Edits to a minibinder against glucan endo-1,3-beta-D-glucosidase

The target is a glucan endo-1,3-beta-D-glucosidase from fabids.

Target sequence: MCWLTDAQIGMCYDTLGDNLPPASSNIELILGVPNIDLQSLATFPNNAITWVQNNVLDFLPSVKIKYIAIGNEVNPSKESSKFAKYVLPAIQNIYKAIRAKGLQDRIKVTTAIDMSMLGNTYPPSQGSFRDDVKSYIKPIIGYLVYANAPLLANVYPYYGCGIRGKYKYKNLFDAMLDSVHAVIDNTEIGYVDVVVSESGWPSDGGSDASYYNAKTFLNNLIRRAKTGSPRRPSKPTEIYIFAMFDENQKVSGIENHFGLFSANKKKKYPFNFSG

Starting binder sequence: GRYTVQQRVEGLNEEDILEVAEKAEEFAEALEKMDEEGPEKKEEAKKAAERLGKAAEKMPKVTVKIPPRR

Computed backbone of the complex, before any changes:
Amino acid sequence: MCWLTDAQIGMCYDTLGDNLPPASSNIELILGVPNIDLQSLATFPNNAITWVQNNVLDFLPSVKIKYIAIGNEVNPSKESSKFAKYVLPAIQNIYKAIRAKGLQDRIKVTTAIDMSMLGNTYPPSQGSFRDDVKSYIKPIIGYLVYANAPLLANVYPYYGCGIRGKYKYKNLFDAMLDSVHAVIDNTEIGYVDVVVSESGWPSDGGSDASYYNAKTFLNNLIRRAKTGSPRRPSKPTEIYIFAMFDENQKVSGIENHFGLFSANKKKKYPFNFSG
Amino acid sequence: GRYTVQQRVEGLNEEDILEVAEKAEEFAEALEKMDEEGPEKKEEAKKAAERLGKAAEKMPKVTVKIPPRR
Repeated sequence: MCWLTDAQIGMCYDTLGDNLPPASSNIELILGVPNIDLQSLATFPNNAITWVQNNVLDFLPSVKIKYIAIGNEVNPSKESSKFAKYVLPAIQNIYKAIRAKGLQDRIKVTTAIDMSMLGNTYPPSQGSFRDDVKSYIKPIIGYLVYANAPLLANVYPYYGCGIRGKYKYKNLFDAMLDSVHAVIDNTEIGYVDVVVSESGWPSDGGSDASYYNAKTFLNNLIRRAKTGSPRRPSKPTEIYIFAMFDENQKVSGIENHFGLFSANKKKKYPFNFSG
Repeated sequence: GRYTVQQRVEGLNEEDILEVAEKAEEFAEALEKMDEEGPEKKEEAKKAAERLGKAAEKMPKVTVKIPPRR
């Protein structure tokens, strides 16, 4: 299954069309709740009810919601730590509002993490969360198991490409993804699906940022989406590619060059994502 | 196969993908305005949602991530 994403807009493209429902149905969204909004939703359940009305119900049936991502890359050991105490309560209040409308099987309420949450990940099978985040993340995993919701993970091997990592990990995306699987499994709380809510590689603007490296990474990512990971080989991975377009209005650097298309909407790579 | 023939037969083409992406960006911008300027921008956001839904009718199922703006 091959997926497209944008920095401001995640795009998922279902490539199993041969066995899928009719093509006439068709837009689903992942909506994010910014970290700065978490306290209000956590503190006041009525604000979660209003949020669901204004951001989900009011746009039906024109668009459907697949995931609500409550916060992004909140880490109790980093500068985002001030939001950490609000993540689970906000999840629970939004989930209750969704469940009150009978939508909890169609709309999954979750959160997105990055790799900073992980401690030892070498080898991936011995992965664990950092000790200083366990009291934060374990209750969230408990919710995800209860609600049958996936964890969203932002996985960028580009940032993990260091002097030592580059030469030790022939398939770094797989190692990072299976590290996320292993750290969840090693909590022994229960099974949680992992959705890769962001992944990409810049084509310019930094070390190892080249057209050829980005093309190679994206081709391997498309292949992984179809076949599962070594730890979960029978389960294709849902992956959202960051990003649809290059940015030409941001500060120069790698952030301008993550696009599948240039800023003037020209295709950068020869991939056929639909098939 | 020429590009034009393949696009017609398989039902997916670059122009349709780009239209959905453009309408999704318009919807994300409308949501941001609603967050910043208040609920009076809701009608604009509803119209953007309708245009996005219409653009996606030409395609297989599409999921779009709307990252938080704030």

All structures and effects on binding described here are computed predictions, not measurements.

The first step makes the edit Q6V in the binder's first strand, and predicted affinity increases. Neither side chain touches the target consistently, but the binder repositions, bringing its V5 against target I241 and its Q7 against target E238 and Y240. Valine favors strand geometry, so the benefit may be indirect. This design becomes the template, the best so far, on which further edits are made and judged.

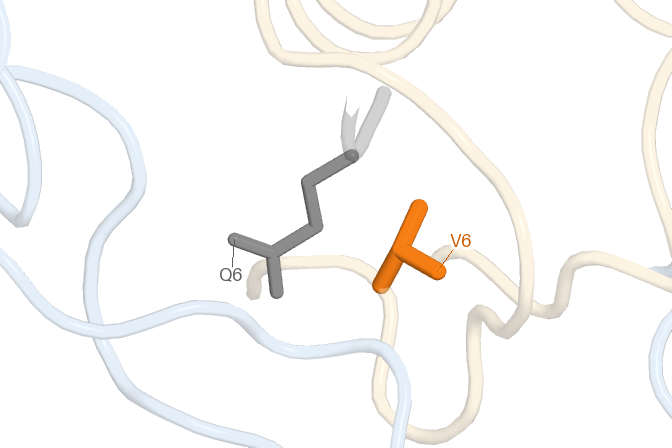
Q6V, with the old binder overlaid on the new pose and no target residue near enough to draw; close-ups show the old side chain in gray, the new in orange and target residues in blue. Dashes in these pictures mark polar contacts in a single prediction; only those that persist from model to model count as bonds in the text.

F27Q, in the binder's first helix, is predicted to be very harmful. The phenylalanine rests against target L29, F59 and V63, and with glutamine the model cannot place the binder reliably. A polar amide is probably a poor partner for this hydrophobic patch.

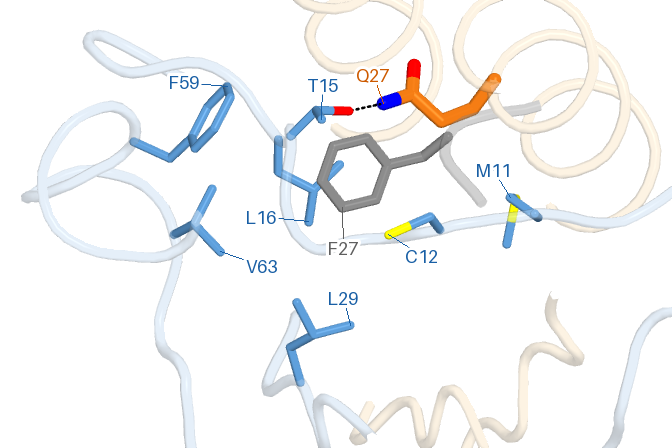
F27Q, with target residues including L29, F59 and V63.

With F27I, the design is a much poorer predicted binder, again with no dependable placement. Isoleucine is nonpolar, so hydrophobicity alone seems insufficient; the patch may need the reach and flat face of a phenyl ring.

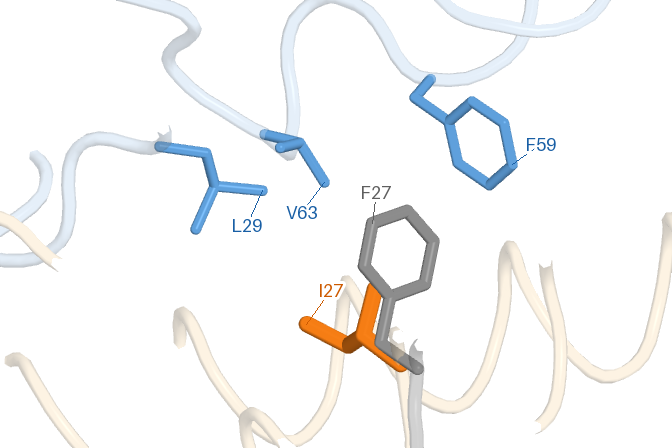
F27I, with target L29, F59 and V63.

E14R+P68S is computed to be unfavorable. In the first helix, E14 lies against target F261 and K267, whereas arginine keeps only F261 and may be repelled by the lysine. In the second strand, P68 covers target G32 and P34, whereas serine keeps only P34. The binder also moves, and neither edit can be blamed separately.

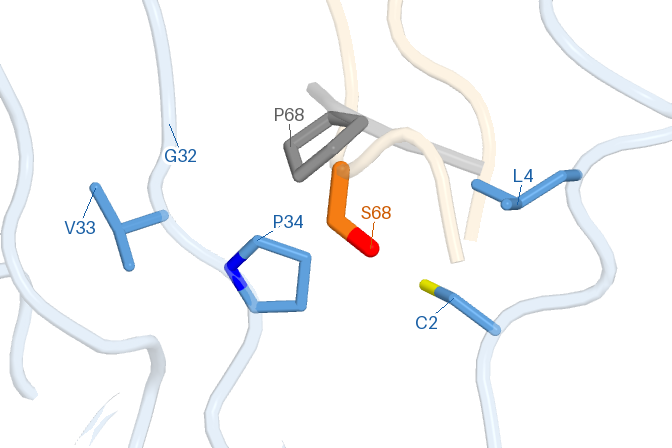
P68S, with target residues including G32, V33 and P34.

F27H sharply decreases predicted affinity and leaves the binding mode uncertain. Histidine retains a ring, but a smaller, polar one. Together, the substitutions at this position suggest that target L29, F59 and V63 need a partner that is both large and nonpolar.

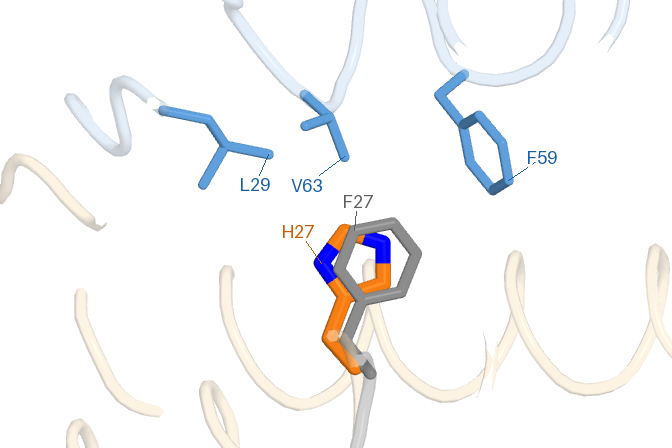
F27H, with target L29, F59 and V63.

The M34R design is predicted to bind more tightly and becomes the template. Methionine in the first helix leans on target F59; arginine instead hydrogen-bonds to target N55 and the backbone of N54. Its long, donor-rich side chain appears to suit this polar border of the hydrophobic patch, even though binder K42 loses its salt bridge to target D58.

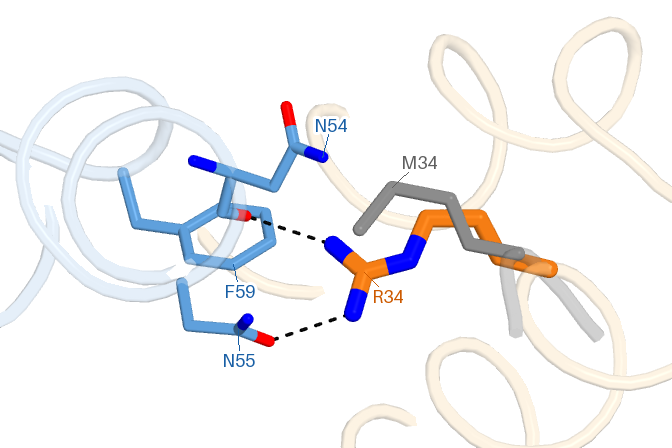
M34R, with target N54, N55 and F59.

For L18S, also in the first helix, predicted affinity decreases. Leucine fits against target F245, F261 and K265, while serine only grazes K265. The small polar side chain probably leaves the aromatic surface uncovered.

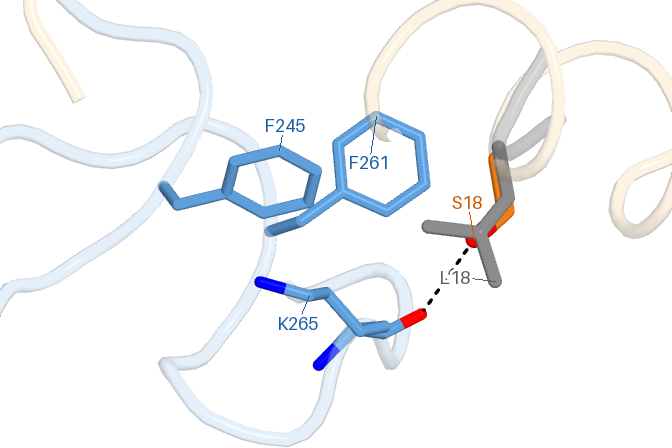
L18S, with target F245, F261 and K265.

V9A+R34G is predicted to be strongly harmful. Binder loop residue V9 contacts target F273, but alanine merely brushes S274. Glycine gives up the hydrogen bonds to target N54 and N55 and may loosen the helix. The binder settles differently, losing the backbone bond from its I66 to target G32. Either edit, or both, could be responsible.

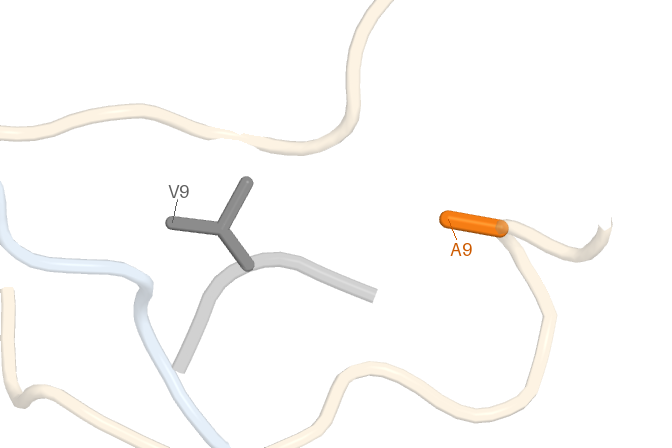
V9A, with the old binder overlaid on the new pose and no target residue near enough to draw.

E14S+V62Y gives a design predicted to bind far more weakly. Serine retains only faint contact with target F261 and K267. In the second strand, V62 sits against target I27 and forms backbone hydrogen bonds with N26 and E28, none of which persist with tyrosine. The bulky ring may pry this end of the strand away, although the step does not separate its effect from that of E14S.

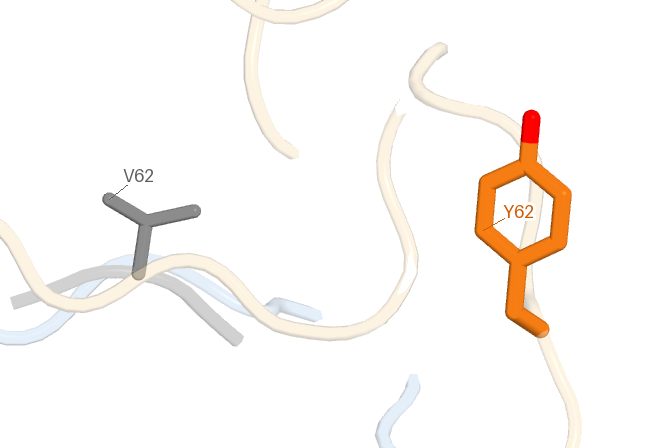
V62Y, with the old binder overlaid on the new pose and no target residue near enough to draw.

V62A is computed to be unfavorable. Alanine preserves the backbone bonds to target N26 and E28 but no longer reaches I27, and the binder shifts. Valine plausibly offers the appropriate size here, along with a branched shape suited to a strand.

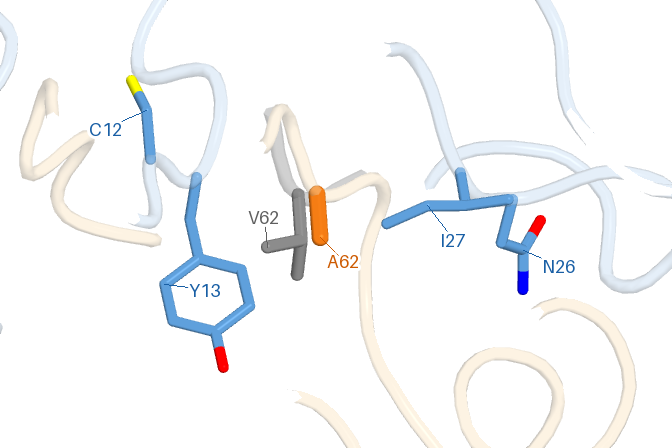
V62A, with target C12, Y13, N26 and I27.

With Q7V+K65N, predicted affinity falls. Q7 touches target E238 and I239, whereas valine finds no lasting partner. In the second strand, asparagine keeps the lysine's contact with target I30 and its hydrogen bond to the S197 backbone, and adds Y240, but lacks the salt bridge to E198. The binder's placement changes too, so the cost cannot be assigned to one edit.

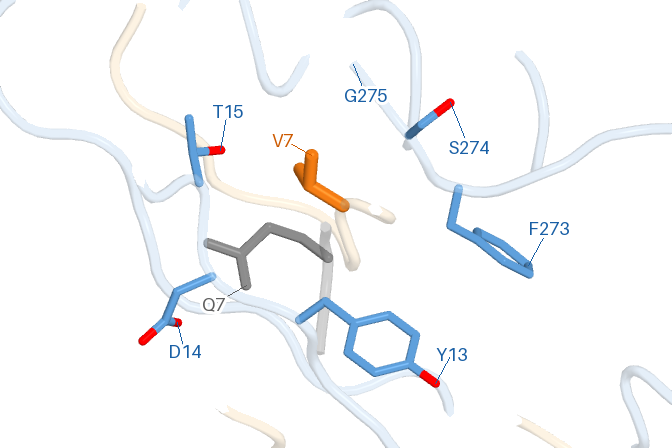
Q7V, with the old binder overlaid on the new pose, and target residues including Y13, D14, T15 and F273.

K65E is predicted to be harmless, scoring about level with the template, and is not carried forward. Glutamate still lies against target I30 and S197, but places a negative charge beside E198. That a charge reversal is tolerated suggests the lysine's salt bridge contributes little, or that the accompanying movement of the binder compensates.

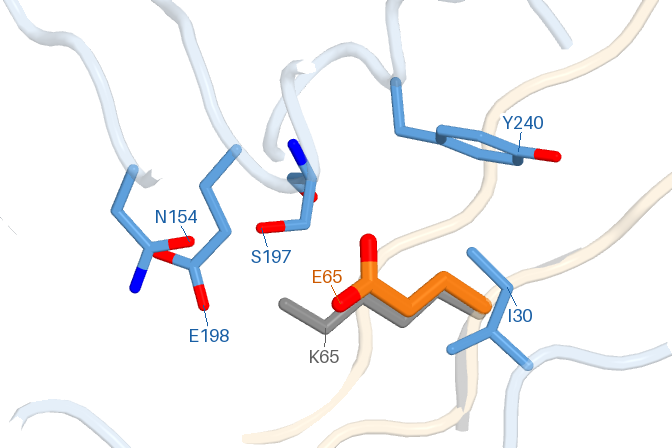
K65E, with target I30, N154, S197, E198 and Y240.

L52Y, in the binder's second helix, makes a far poorer predicted binder. Leucine nestles against target I27 and V63, and tyrosine yields no trustworthy model of the complex. The space is probably too tight for a larger ring carrying a hydroxyl.

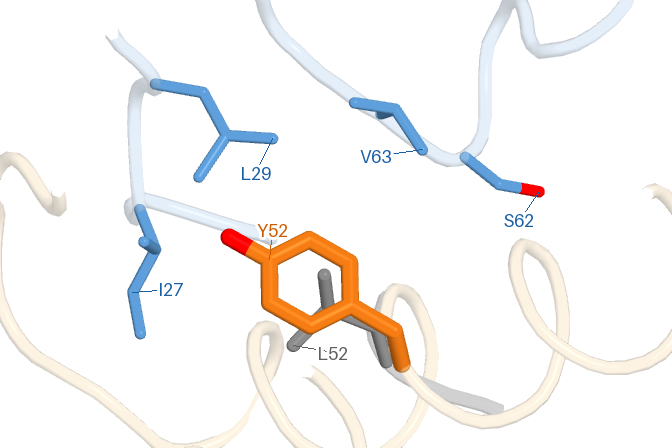
L52Y, with target I27, L29, S62 and V63.

The T63W design is predicted to bind more weakly. Threonine in the second strand hydrogen-bonds to target E28 and touches both it and Y240. Tryptophan keeps these neighbors and adds K66, but forfeits the hydrogen bond, and the displaced binder loses contacts from its A56 to target I27 and its I66 to target L29. The extra bulk apparently does not repay those losses.

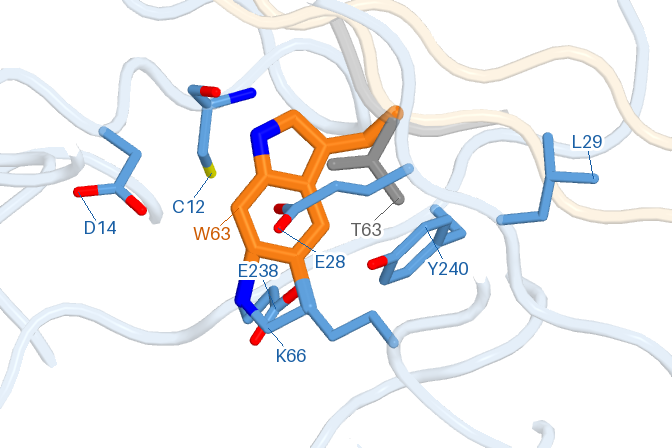
T63W, with target residues including E28, K66 and Y240.

K65Y+P67S increases predicted affinity greatly, and the design becomes the template. Tyrosine gives up the lysine's salt bridge and hydrogen bond but spreads over target I30, A69, S197 and E198. Serine hydrogen-bonds to target E198, where proline had no stable contact. The binder's first strand also engages anew: Y3 meets target P34, T4 meets F242, and V5 forms a backbone bond with M244. The ring may fill the site better while serine satisfies the carboxylate, but neither edit is tested alone.

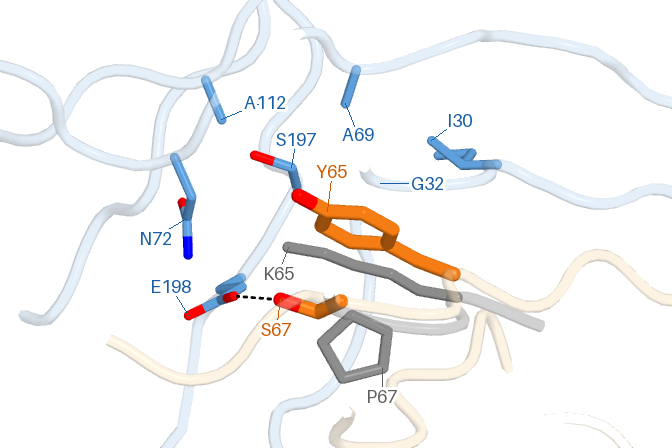
K65Y+P67S, with target residues including I30, A69, S197 and E198.

A21K, in the first helix, is computed to be strongly unfavorable. Lysine contacts target M244 and F245, as alanine does, but binder V5 loses its backbone bond to M244 and binder I17 leaves target F261, while binder V9 finds new partners. A long, charged side chain probably crowds this close nonpolar contact and dislodges its neighbors.

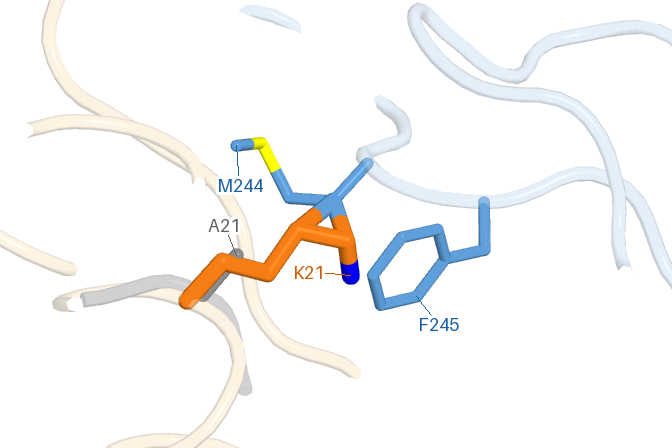
A21K, with target M244 and F245.

The best design overall carries Q6V+M34R+K65Y+P67S. It is predicted to bind much more tightly than the starting binder, with a confidently modelled interface in which V6 now lies against target E198, Y240, I241 and F242.

Final binder sequence: GRYTVVQRVEGLNEEDILEVAEKAEEFAEALEKRDEEGPEKKEEAKKAAERLGKAAEKMPKVTVYISPRR

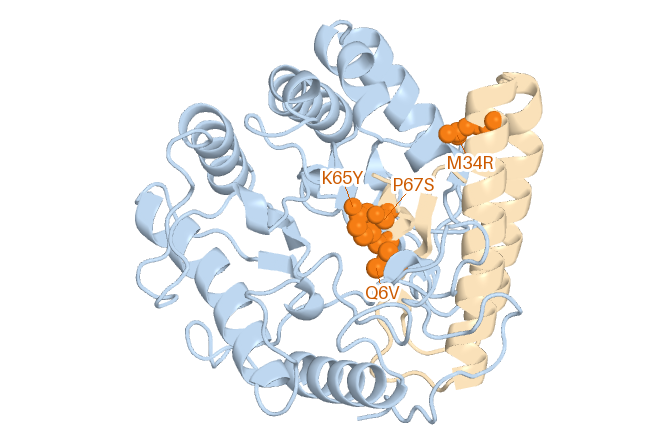
The whole final complex, with the target in pale blue, the binder in pale orange and side chains that differ from the start as orange spheres.

The predictions favor a binder whose helices cover the target's hydrophobic patches with closely fitted side chains. These are phenylalanine at binder position 27 against target L29 and F59, leucine at 52 against I27 and V63, leucine at 18 against F245 and F261, and a small alanine at 21 against M244 and F245. Arginine at binder position 34 is preferred to methionine beside target N54 and N55.

They also favor backbone pairing of the binder's second strand with target N26 through G32, supported by valine at binder position 62 and a hydrogen-bonding threonine at 63. Tyrosine at 65 and serine at 67 are favored as a pair around target E198, and valine at 6 is favored in the first strand, which runs along target Y240 to M244. The changes to avoid, by these predictions, are smaller or more polar residues at binder positions 18 and 27, a shorter side chain at 62, and added bulk at 21, 52, 63 and probably 62.